Target, a RidA family protein from Solirubrobacterales bacterium: MNGITEVRSDALSPPRGSFSQAIKVPAGAELLFVSGLTARDREGATMGIGDIALQTETILKNLRRLLADAGSSLAEVVKLTLFVCDLERSPEVYAVRAHYFEKPYPASSMVGITRLVSPDQLIEIEAIAVVSGS
Starting antibody Fv, heavy chain H: and light chain L:, each numbered sequentially: VH: QVQLKQSGAELMKPGASVKISCKATGYTYKALFLEWVKQRPGHGLEWIGEIVLGYPKTNYNEKFKGKATLTADTSSNTAYMQLSSLTSEDSAVYYCARGEQLFSSGVLSDVVDFWGQGTSVTVSS VL: DIQLTQSPASLSASVGETVTITCRASGNIYKMLAWYQQKQGKSPQLLVYNANSLADGVPSRFSGSGSGTQYSLKINSLQPEDFGNYYCQHDVENLLTFGGGTKLELK

Backbone model:
Amino acid sequence: MNGITEVRSDALSPPRGSFSQAIKVPAGAELLFVSGLTARDREGATMGIGDIALQTETILKNLRRLLADAGSSLAEVVKLTLFVCDLERSPEVYAVRAHYFEKPYPASSMVGITRLVSPDQLIEIEAIAVVSGS
Amino acid sequence: QVQLKQSGAELMKPGASVKISCKATGYTYKALFLEWVKQRPGHGLEWIGEIVLGYPKTNYNEKFKGKATLTADTSSNTAYMQLSSLTSEDSAVYYCARGEQLFSSGVLSDVVDFWGQGTSVTVSS
Amino acid sequence: DIQLTQSPASLSASVGETVTITCRASGNIYKMLAWYQQKQGKSPQLLVYNANSLADGVPSRFSGSGSGTQYSLKINSLQPEDFGNYYCQHDVENLLTFGGGTKLELK
Repeated sequence: MNGITEVRSDALSPPRGSFSQAIKVPAGAELLFVSGLTARDREGATMGIGDIALQTETILKNLRRLLADAGSSLAEVVKLTLFVCDLERSPEVYAVRAHYFEKPYPASSMVGITRLVSPDQLIEIEAIAVVSGS
Repeated sequence: QVQLKQSGAELMKPGASVKISCKATGYTYKALFLEWVKQRPGHGLEWIGEIVLGYPKTNYNEKFKGKATLTADTSSNTAYMQLSSLTSEDSAVYYCARGEQLFSSGVLSDVVDFWGQGTSVTVSS
Repeated sequence: DIQLTQSPASLSASVGETVTITCRASGNIYKMLAWYQQKQGKSPQLLVYNANSLADGVPSRFSGSGSGTQYSLKINSLQPEDFGNYYCQHDVENLLTFGGGTKLELK
């Protein structure tokens, strides 16, 4: 455990997915704020055009590598925010993310939006993580 | 060019523990992903887990949680895998390999692109 | 979990023949499929990644193809050094998963 604590309250309905109602971070923890990621190649072109599951896989694979370079990991992500252009396809997003996160899950928001910067981008994910051992 | 050199063969008794090493040379990237793979005779390849050799963080195949423990000594660029409570089912060749992301044709995937020579573990019956 | 099934499990062929090995996934793996060659007594070596891209130094007689759940490795004009075991692998769902292997033997 990296000092991260899941908080549950009987005042709320139980979570129906791979998220926590709240995550508590210990005092003095180093925080990493990850800019919204989209599925782009190293030249900036959108990957997985038309395929939100592939875009989600790509984002989470890149997030994992970014976190490792910062001395963090997917297990130390405390908050996710997912911006999705078509919420009818959100089950495809949930199916992918369920394999990248384990309990205690990040606190999470998923919201539908009109569009992202490029019309071929279907999803953007931003994250907050703790850097352990800092 | 990265090289991964593993420790030598181990002959073990049931119930014992063994620790296998994997030393990386020729690699200077801050976050080196090392994958551990099991191969039993007559069986295929099974992923055990990974460790990041720079900031030692681990990710395990659920099947191997409790059996395998991955650690690293970043100062010597050496990763370790400890297998506990050995049984005959643990008799196998164990590989360490570099995990790498490769991009092409609009696809990004994780592969293992350089493999150690393997470490044979034999658990007597 | 998405499983990989390779066919055939064993294959005999002569030098100069063309062979095809298949790998079927139990769910969509989005071309996130790699092929490895393992010669007897040696470590596996990466041949193909992302379904159809050759790893550095791999001869052009090897080719990969496929999408969705169906994938193939084709070896044109077999050479003596091509005999051994072949494995497919995907990394979908944050897991490295290998197929059961195909043994390619000299007839």

Everything said here about binding, from the structures to the outcomes, is computed and not measured.

## Round 1: H:103, H:110, L:30

Would ordering F to L at position H:103, D to Y at H:110 and Y to D at L:30 give me a better binder than I have now? In heavy-chain loop 3, H:F103 packs on target D41 and M47, and H:D110 forms salt bridges with target K61, R64 and R65. In light-chain loop 1, L:Y30 packs on target D51, A53 and L54.

Prediction: No, a much worse binder. The model finds no reliable placement for the variant, so there are no new contacts to read. Losing the negative charge at H:110, opposite three positive target residues, probably contributes. The start remains the running best.

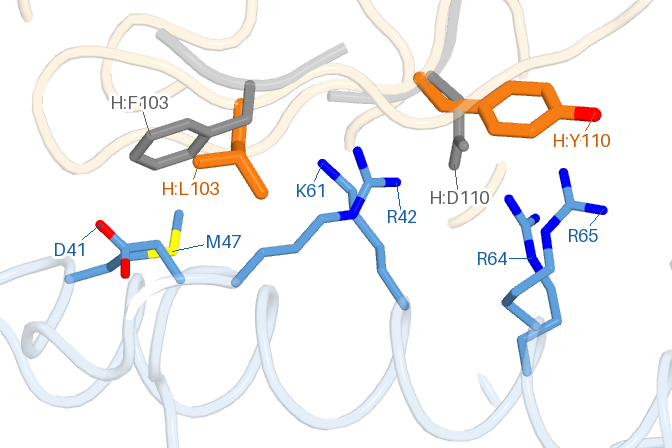
F to L at H:103 and D to Y at H:110, near target D41, M47, K61, R64 and R65, with old side chains in gray, new ones in orange and the target's in blue. Here and below, any dashes link polar atoms that lie close in one sampled model; the text follows the consensus of the predictions, so the two can differ.

## Round 2: H:99, L:30, L:93

May I ask you to tell me whether the variant with G to N at H:99, Y to H at L:30 and E to D at L:93 is predicted to bind the target less or more avidly than the running best? H:G99, in heavy loop 3, gives a backbone hydrogen bond to target R65. L:Y30 packs on D51, A53 and L54. L:E93, in light loop 3, bonds to E57 through its backbone and packs on H99.

Prediction: About equally avidly, so the swaps are not kept. H:N99 adds a second hydrogen bond to R65. L:H30 bonds to D51 but leaves A53, while L:D93 keeps its contacts, with its negative charge close to that of E57. Gains and losses plausibly cancel.

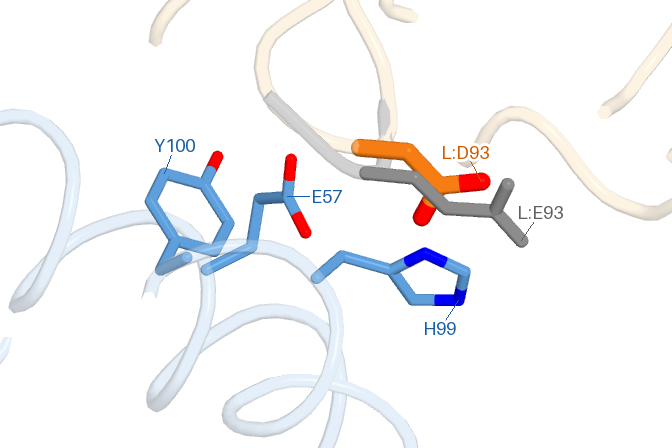
E to D at L:93, beside target E57, H99 and Y100.

## Round 3: H:33, H:106, L:30

Would F to M at H:33, G to L at H:106 and Y to M at L:30 hurt the binder's predicted grip on the target? H:F33, in heavy loop 1, packs on target R65 and A68. H:G106, in heavy loop 3, only grazes M47, G48 and L54. L:Y30 packs on D51, A53 and L54.

Prediction: Yes, it would weaken binding badly, and the running best stands. H:M33 loses A68, L:M30 loses D51, and H:L106 gains nothing firm. Elsewhere, H:E50 loses its salt bridge with R64, a likely part of the cost, though the three swaps can't be separated.

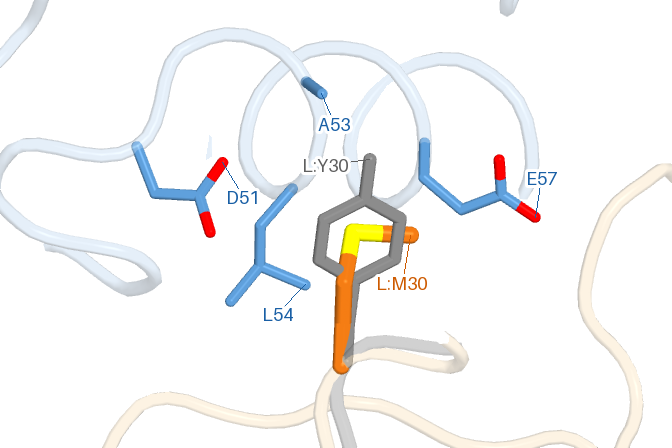
Y to M at L:30, near target D51, A53, L54 and E57.

## Round 4: H:103, L:30, L:91

If F to Y at H:103, Y to S at L:30 and D to E at L:91 were made, would you expect a stronger or weaker binder? H:F103 packs on target D41 and M47, and L:Y30 on D51, A53 and L54. L:D91, in light loop 3, holds K61 with a salt bridge and a backbone hydrogen bond.

Prediction: Weaker, so none of the three is kept. H:Y103 adds packing on R42. L:E91 keeps the salt bridge, loses the backbone bond and sits near the like-charged E57. L:S30 has no lasting contact, probably because serine is too small to replace tyrosine's packing.

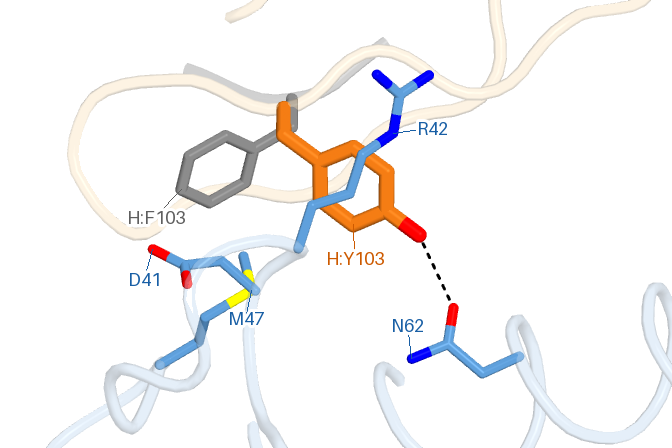
F to Y at H:103, near target D41, R42, M47 and N62.

## Round 5: H:57, H:106, L:91

Is the variant with K to Y at H:57, G to E at H:106 and D to E at L:91 expected to be a stronger binder than the running best? H:K57, in heavy loop 2, packs on target S72 and S73 and forms a salt bridge with E76. H:G106 grazes M47, G48 and L54. L:D91 holds K61 as before.

Prediction: No, weaker, and the running best is unchanged. L:E91 keeps both of its K61 contacts, and H:E106 still only grazes the target. H:Y57 touches S73 alone. Tyrosine has no positive charge to pair with E76, which may explain part of the loss.

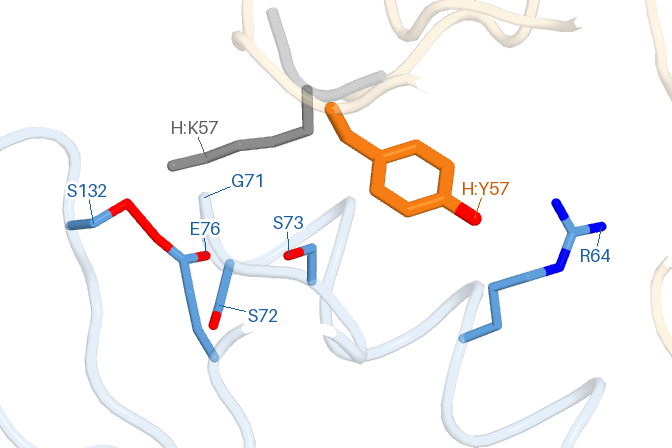
K to Y at H:57, near target G71, S72, S73 and E76.

## Round 6: H:110, L:55, L:93

In which direction does the set D to E at H:110, A to E at L:55 and E to K at L:93 push predicted binding? H:D110 forms salt bridges with target K61, R64 and R65. L:A55, in light loop 2, has no steady contact. L:E93 bonds to E57 through its backbone and packs on H99.

Prediction: Downward, so the swaps are set aside. H:E110 keeps R64 and R65 but loses K61. L:E55 still touches nothing, and L:K93 keeps the old contacts. These contacts alone don't clearly explain the drop.

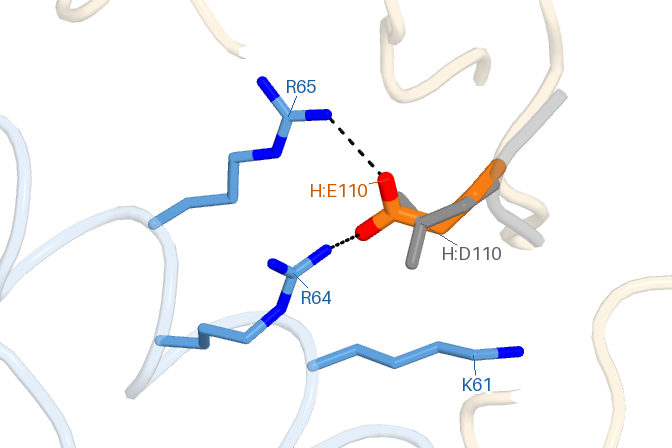
D to E at H:110, facing target K61, R64 and R65.

## Round 7: H:99, H:110, L:94

Would ordering G to A at H:99, D to E at H:110 and N to G at L:94 give me a better binder than I have now? H:G99 bonds to target R65 through its backbone, and H:D110 pairs with K61, R64 and R65. L:N94, in light loop 3, packs on Y100.

Prediction: No, a worse binder, and the running best holds. H:A99 keeps its bond, and H:E110 again gives up only K61. L:G94 merely grazes E57 and Y100. With no side chain, glycine has little to pack against Y100, a plausible share of the loss.

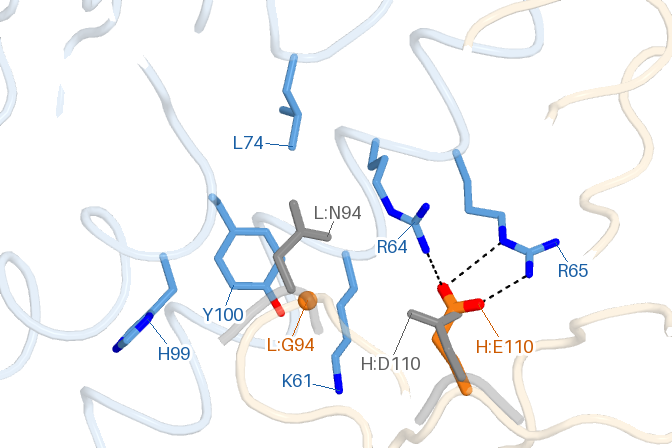
D to E at H:110 and N to G at L:94, near target K61, R64, R65 and Y100.

## Round 8: H:33, H:52, H:107

May I ask you to tell me whether the variant with F to H at H:33, V to L at H:52 and V to T at H:107 is predicted to bind less or more avidly than the running best? H:F33 packs on target R65 and A68. H:V52, in heavy loop 2, also packs on A68. H:V107, in heavy loop 3, grazes M47.

Prediction: Far less avidly, so all three are dropped. No dependable pose emerges, so there are no contacts to compare. Histidine is smaller and more polar than phenylalanine, and may suit the spot beside A68 less well.

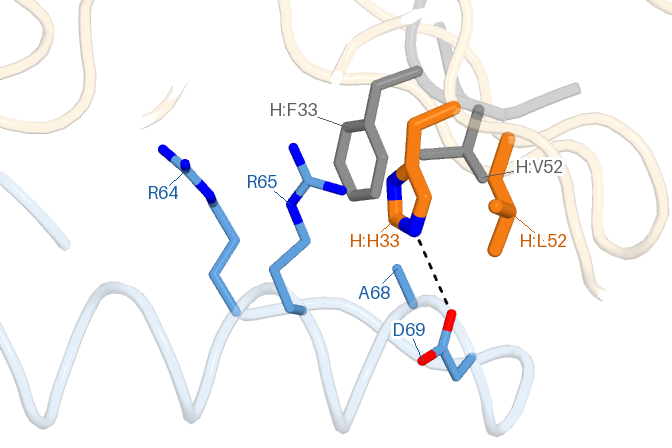
F to H at H:33 and V to L at H:52, near target R64, R65, A68 and D69.

## Round 9: H:52, H:100, H:108

Would V to I at H:52, E to G at H:100 and L to E at H:108 hurt the binder's predicted grip on the target? H:V52 packs on target A68. In heavy loop 3, H:E100 lies close to R65, and H:L108 grazes M47, T58, K61 and N62.

Prediction: Yes, it would weaken binding severely, and the running best stays. Again the modelled pose can't be trusted, so new contacts are unknown. Removing the negative charge at H:100, beside positive R65, is one likely contributor.

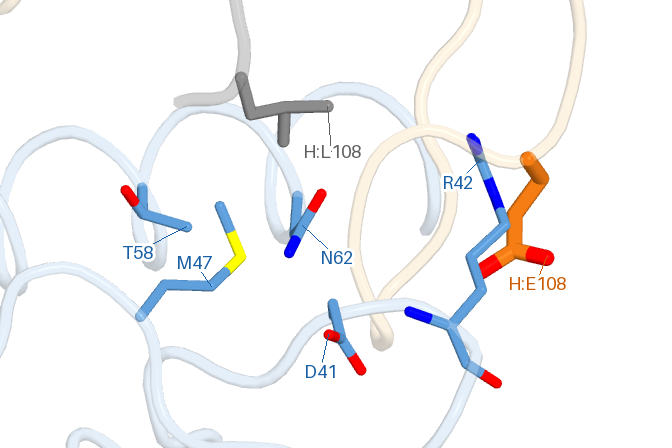
L to E at H:108, laid onto the earlier design's pose, near target D41, R42, M47, T58 and N62.

## Round 10: H:55, L:30, L:94

If Y to H at H:55, Y to R at L:30 and N to D at L:94 were made, would you expect a stronger or weaker binder? H:Y55, in heavy loop 2, packs on target G71. L:Y30 packs on D51, A53 and L54, and L:N94 on Y100.

Prediction: Neither; it is comparable to before, and the swaps are not kept. H:H55 adds S72 and a hydrogen bond to E76. L:R30 forms a salt bridge with D51, and L:D94 one with R64. But H:K57 loses its salt bridge with E76, which may offset these gains.

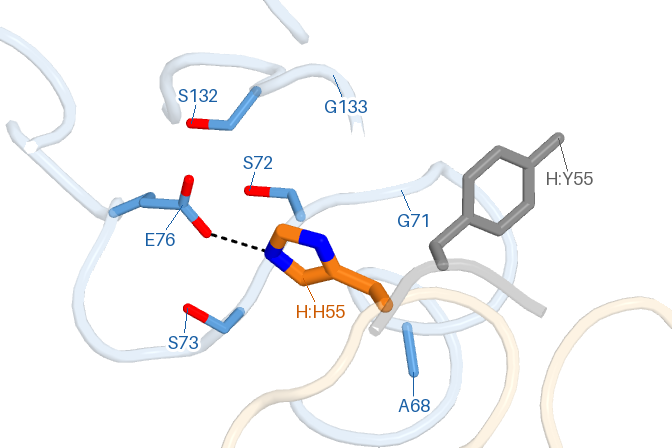
Y to H at H:55, near target G71, S72 and E76.

## Round 11: H:50, H:101, H:108

Is the variant with E to K at H:50, Q to D at H:101 and L to H at H:108 expected to be a stronger binder than the running best? H:E50, in heavy loop 2, forms a salt bridge with target R64. H:Q101, in heavy loop 3, bonds to the backbone of K61 and packs on R65. H:L108 grazes M47, T58, K61 and N62.

Prediction: No, much weaker, and nothing is carried forward. The variant has no trustworthy pose. Lysine at H:50 would set positive charge against positive R64, a likely source of trouble.

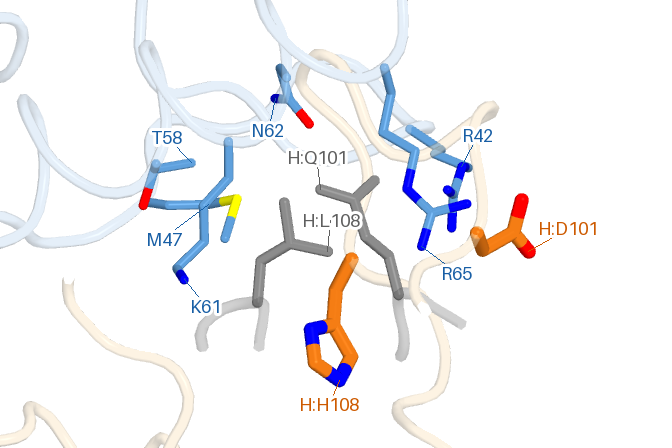
L to H at H:108 and Q to D at H:101, laid onto the earlier design's pose, near target M47, T58, K61, N62 and R65.

## Round 12: H:55, H:101, L:95

In which direction does the set Y to S at H:55, Q to L at H:101 and L to K at L:95 push predicted binding? H:Y55 packs on target G71. H:Q101 bonds to the backbone of K61 and packs on R65. L:L95, in light loop 3, has no steady contact.

Prediction: Upward, and all three swaps join the running best. H:L101 trades its hydrogen bond for packing on K61 and R65, and L:K95 still touches nothing. H:S55 packs on G71 and bonds to its backbone. A small polar side chain plausibly suits that spot, though the credit is shared.

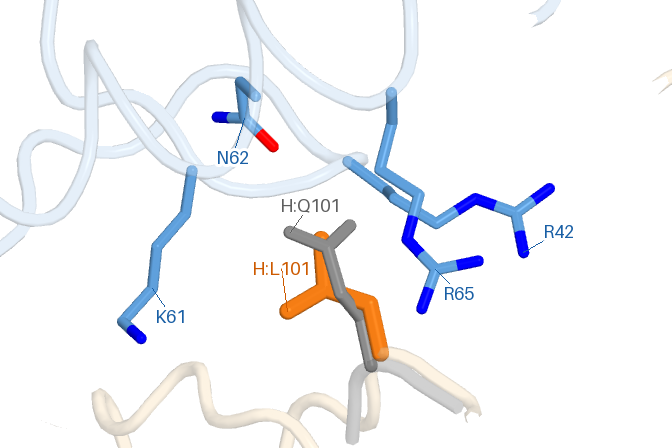
Q to L at H:101, near target R42, K61, N62 and R65.

## Round 13: H:52, H:103, H:110

Would ordering V to K at H:52, F to S at H:103 and D to E at H:110 give me a better binder than I have now? In the running best, H:V52 only grazes target A68. H:F103 packs on D41 and M47, and H:D110 pairs with K61, R64 and R65.

Prediction: Yes, a better binder, and these swaps carry forward too. H:S103 bonds to D41 but leaves M47, and H:E110 keeps R64 and R65. H:K52 packs on A68 and D69, bonds to A68's backbone and forms a salt bridge with D69. That new charge pairing is a likely help, though not an isolated one.

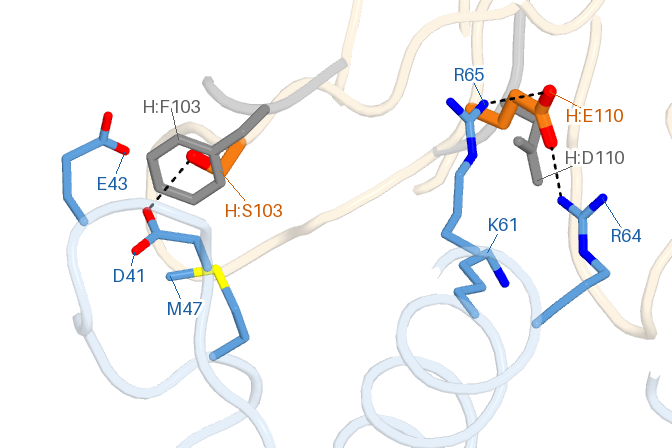
D to E at H:110 and F to S at H:103, near target D41, M47, K61, R64 and R65.

## Round 14: H:107, L:32, L:93

May I ask you to tell me whether the variant with V to Y at H:107, M to L at L:32 and E to K at L:93 is predicted to bind less or more avidly than the running best? H:V107 grazes target M47. L:M32, in light loop 1, packs on L54, E57 and K61. L:E93 bonds to E57 through its backbone, and packs on and bonds to H99.

Prediction: More avidly, so the running best now includes all three. L:L32 keeps only L54, and L:K93 keeps every contact. H:Y107 packs on L54, where tyrosine's larger, aromatic side chain probably helps.

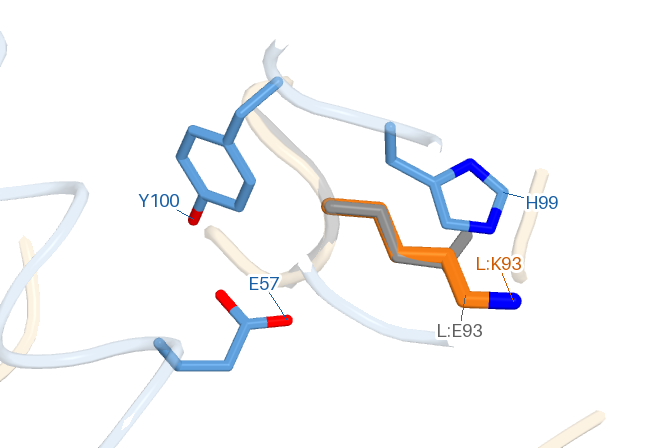
E to K at L:93, near target E57, H99 and Y100.

## Round 15: H:100, H:107, L:91

Would E to I at H:100, Y to F at H:107 and D to E at L:91 hurt the binder's predicted grip on the target? H:E100 now forms salt bridges with target R42 and R65. H:Y107 packs on L54, and L:D91 packs on K61 and pairs with its charge.

Prediction: Yes, it would weaken binding greatly, and the running best is untouched. H:F107 still packs on L54, and L:E91 keeps the salt bridge but not the packing. H:I100 only grazes R65. Isoleucine has no charge to offer the two arginines, a probable part of the loss.

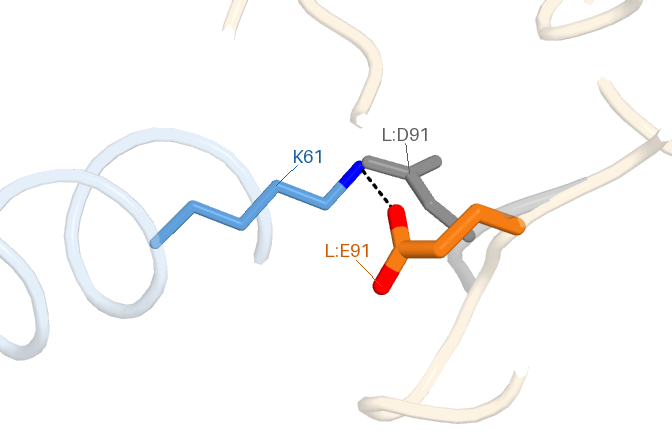
D to E at L:91, facing target K61.

## Round 16: L:32, L:93, L:94

If L to M at L:32, K to E at L:93 and N to G at L:94 were made, would you expect a stronger or weaker binder? The first two restore starting residues. L:L32 packs on target L54. L:K93 bonds to E57 through its backbone, and bonds to and packs on H99. L:N94 bonds to R64, and holds Y100 by packing and a backbone bond.

Prediction: Much weaker, and the swaps are discarded. L:M32 adds K61, while L:E93 loses its bond to H99. L:G94 keeps only the backbone bond to Y100. Without a side chain, glycine can't replace asparagine's bond to R64, which may matter here.

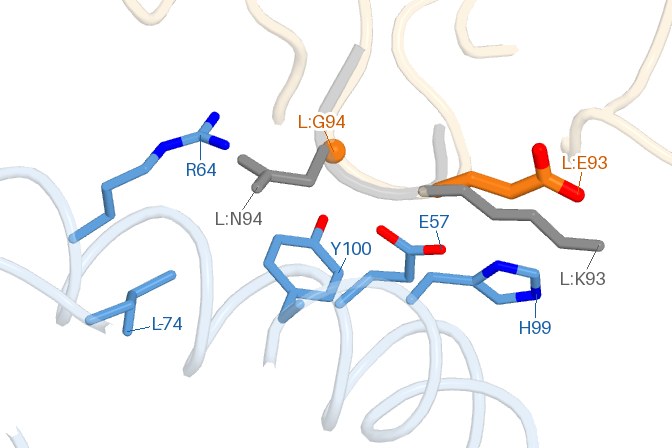
K to E at L:93 and N to G at L:94, near target E57, R64, H99 and Y100.

## The overall best

The round 14 design is the overall best, predicted to bind far better than the start. It carries nine swaps, from rounds 12, 13 and 14.

Best design, both chains: VH: QVQLKQSGAELMKPGASVKISCKATGYTYKALFLEWVKQRPGHGLEWIGEIKLGSPKTNYNEKFKGKATLTADTSSNTAYMQLSSLTSEDSAVYYCARGELLSSSGYLSEVVDFWGQGTSVTVSS VL: DIQLTQSPASLSASVGETVTITCRASGNIYKLLAWYQQKQGKSPQLLVYNANSLADGVPSRFSGSGSGTQYSLKINSLQPEDFGNYYCQHDVKNKLTFGGGTKLELK

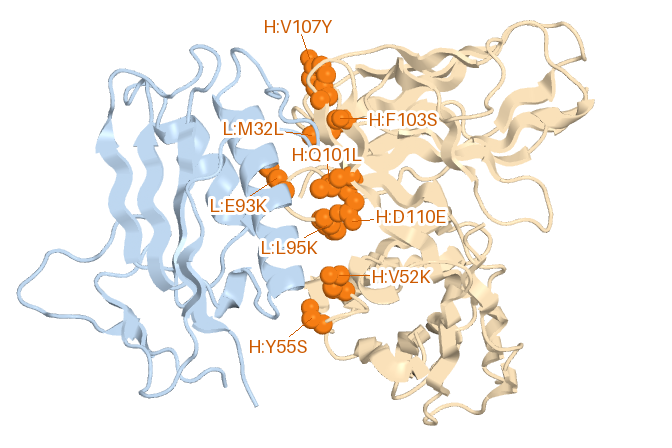
The whole final complex, with the target in pale blue, the binder in pale orange and the side chains that differ from the start as orange spheres.

## What this target wants from a binder

The predictions favor matching charge with charge. Target K61, R64 and R65 call for acidic side chains at H:50, H:100, H:110 and L:91. Lysine at H:50, and glycine or isoleucine at H:100, appear only in sets that fall far behind. At H:110, glutamate appears in both winning and losing sets, so aspartate against glutamate is unsettled. At L:91, every set with glutamate loses, which leans toward aspartate.

Acidic target residues want the reverse: lysine at H:57 for E76, and at H:52 for D69. Leucine and isoleucine at H:52 occur only in sets that lose badly.

For packing, keep phenylalanine at H:33, by R65 and A68. Tyrosine at H:107 and leucine at L:32 are favored against L54, and leucine at H:101 against R65. Small, polar serine is favored at H:55 and H:103, whereas leucine and tyrosine at H:103 sit in losing sets.

At L:30, tyrosine, histidine and arginine all look workable, while aspartate, serine and methionine come with losses. At L:94, keep asparagine or perhaps aspartate, and avoid glycine, which loses both times. L:93 stays open, since lysine there both wins and loses.

Because the swaps always came in threes, each of these is a leaning and not a proven single effect.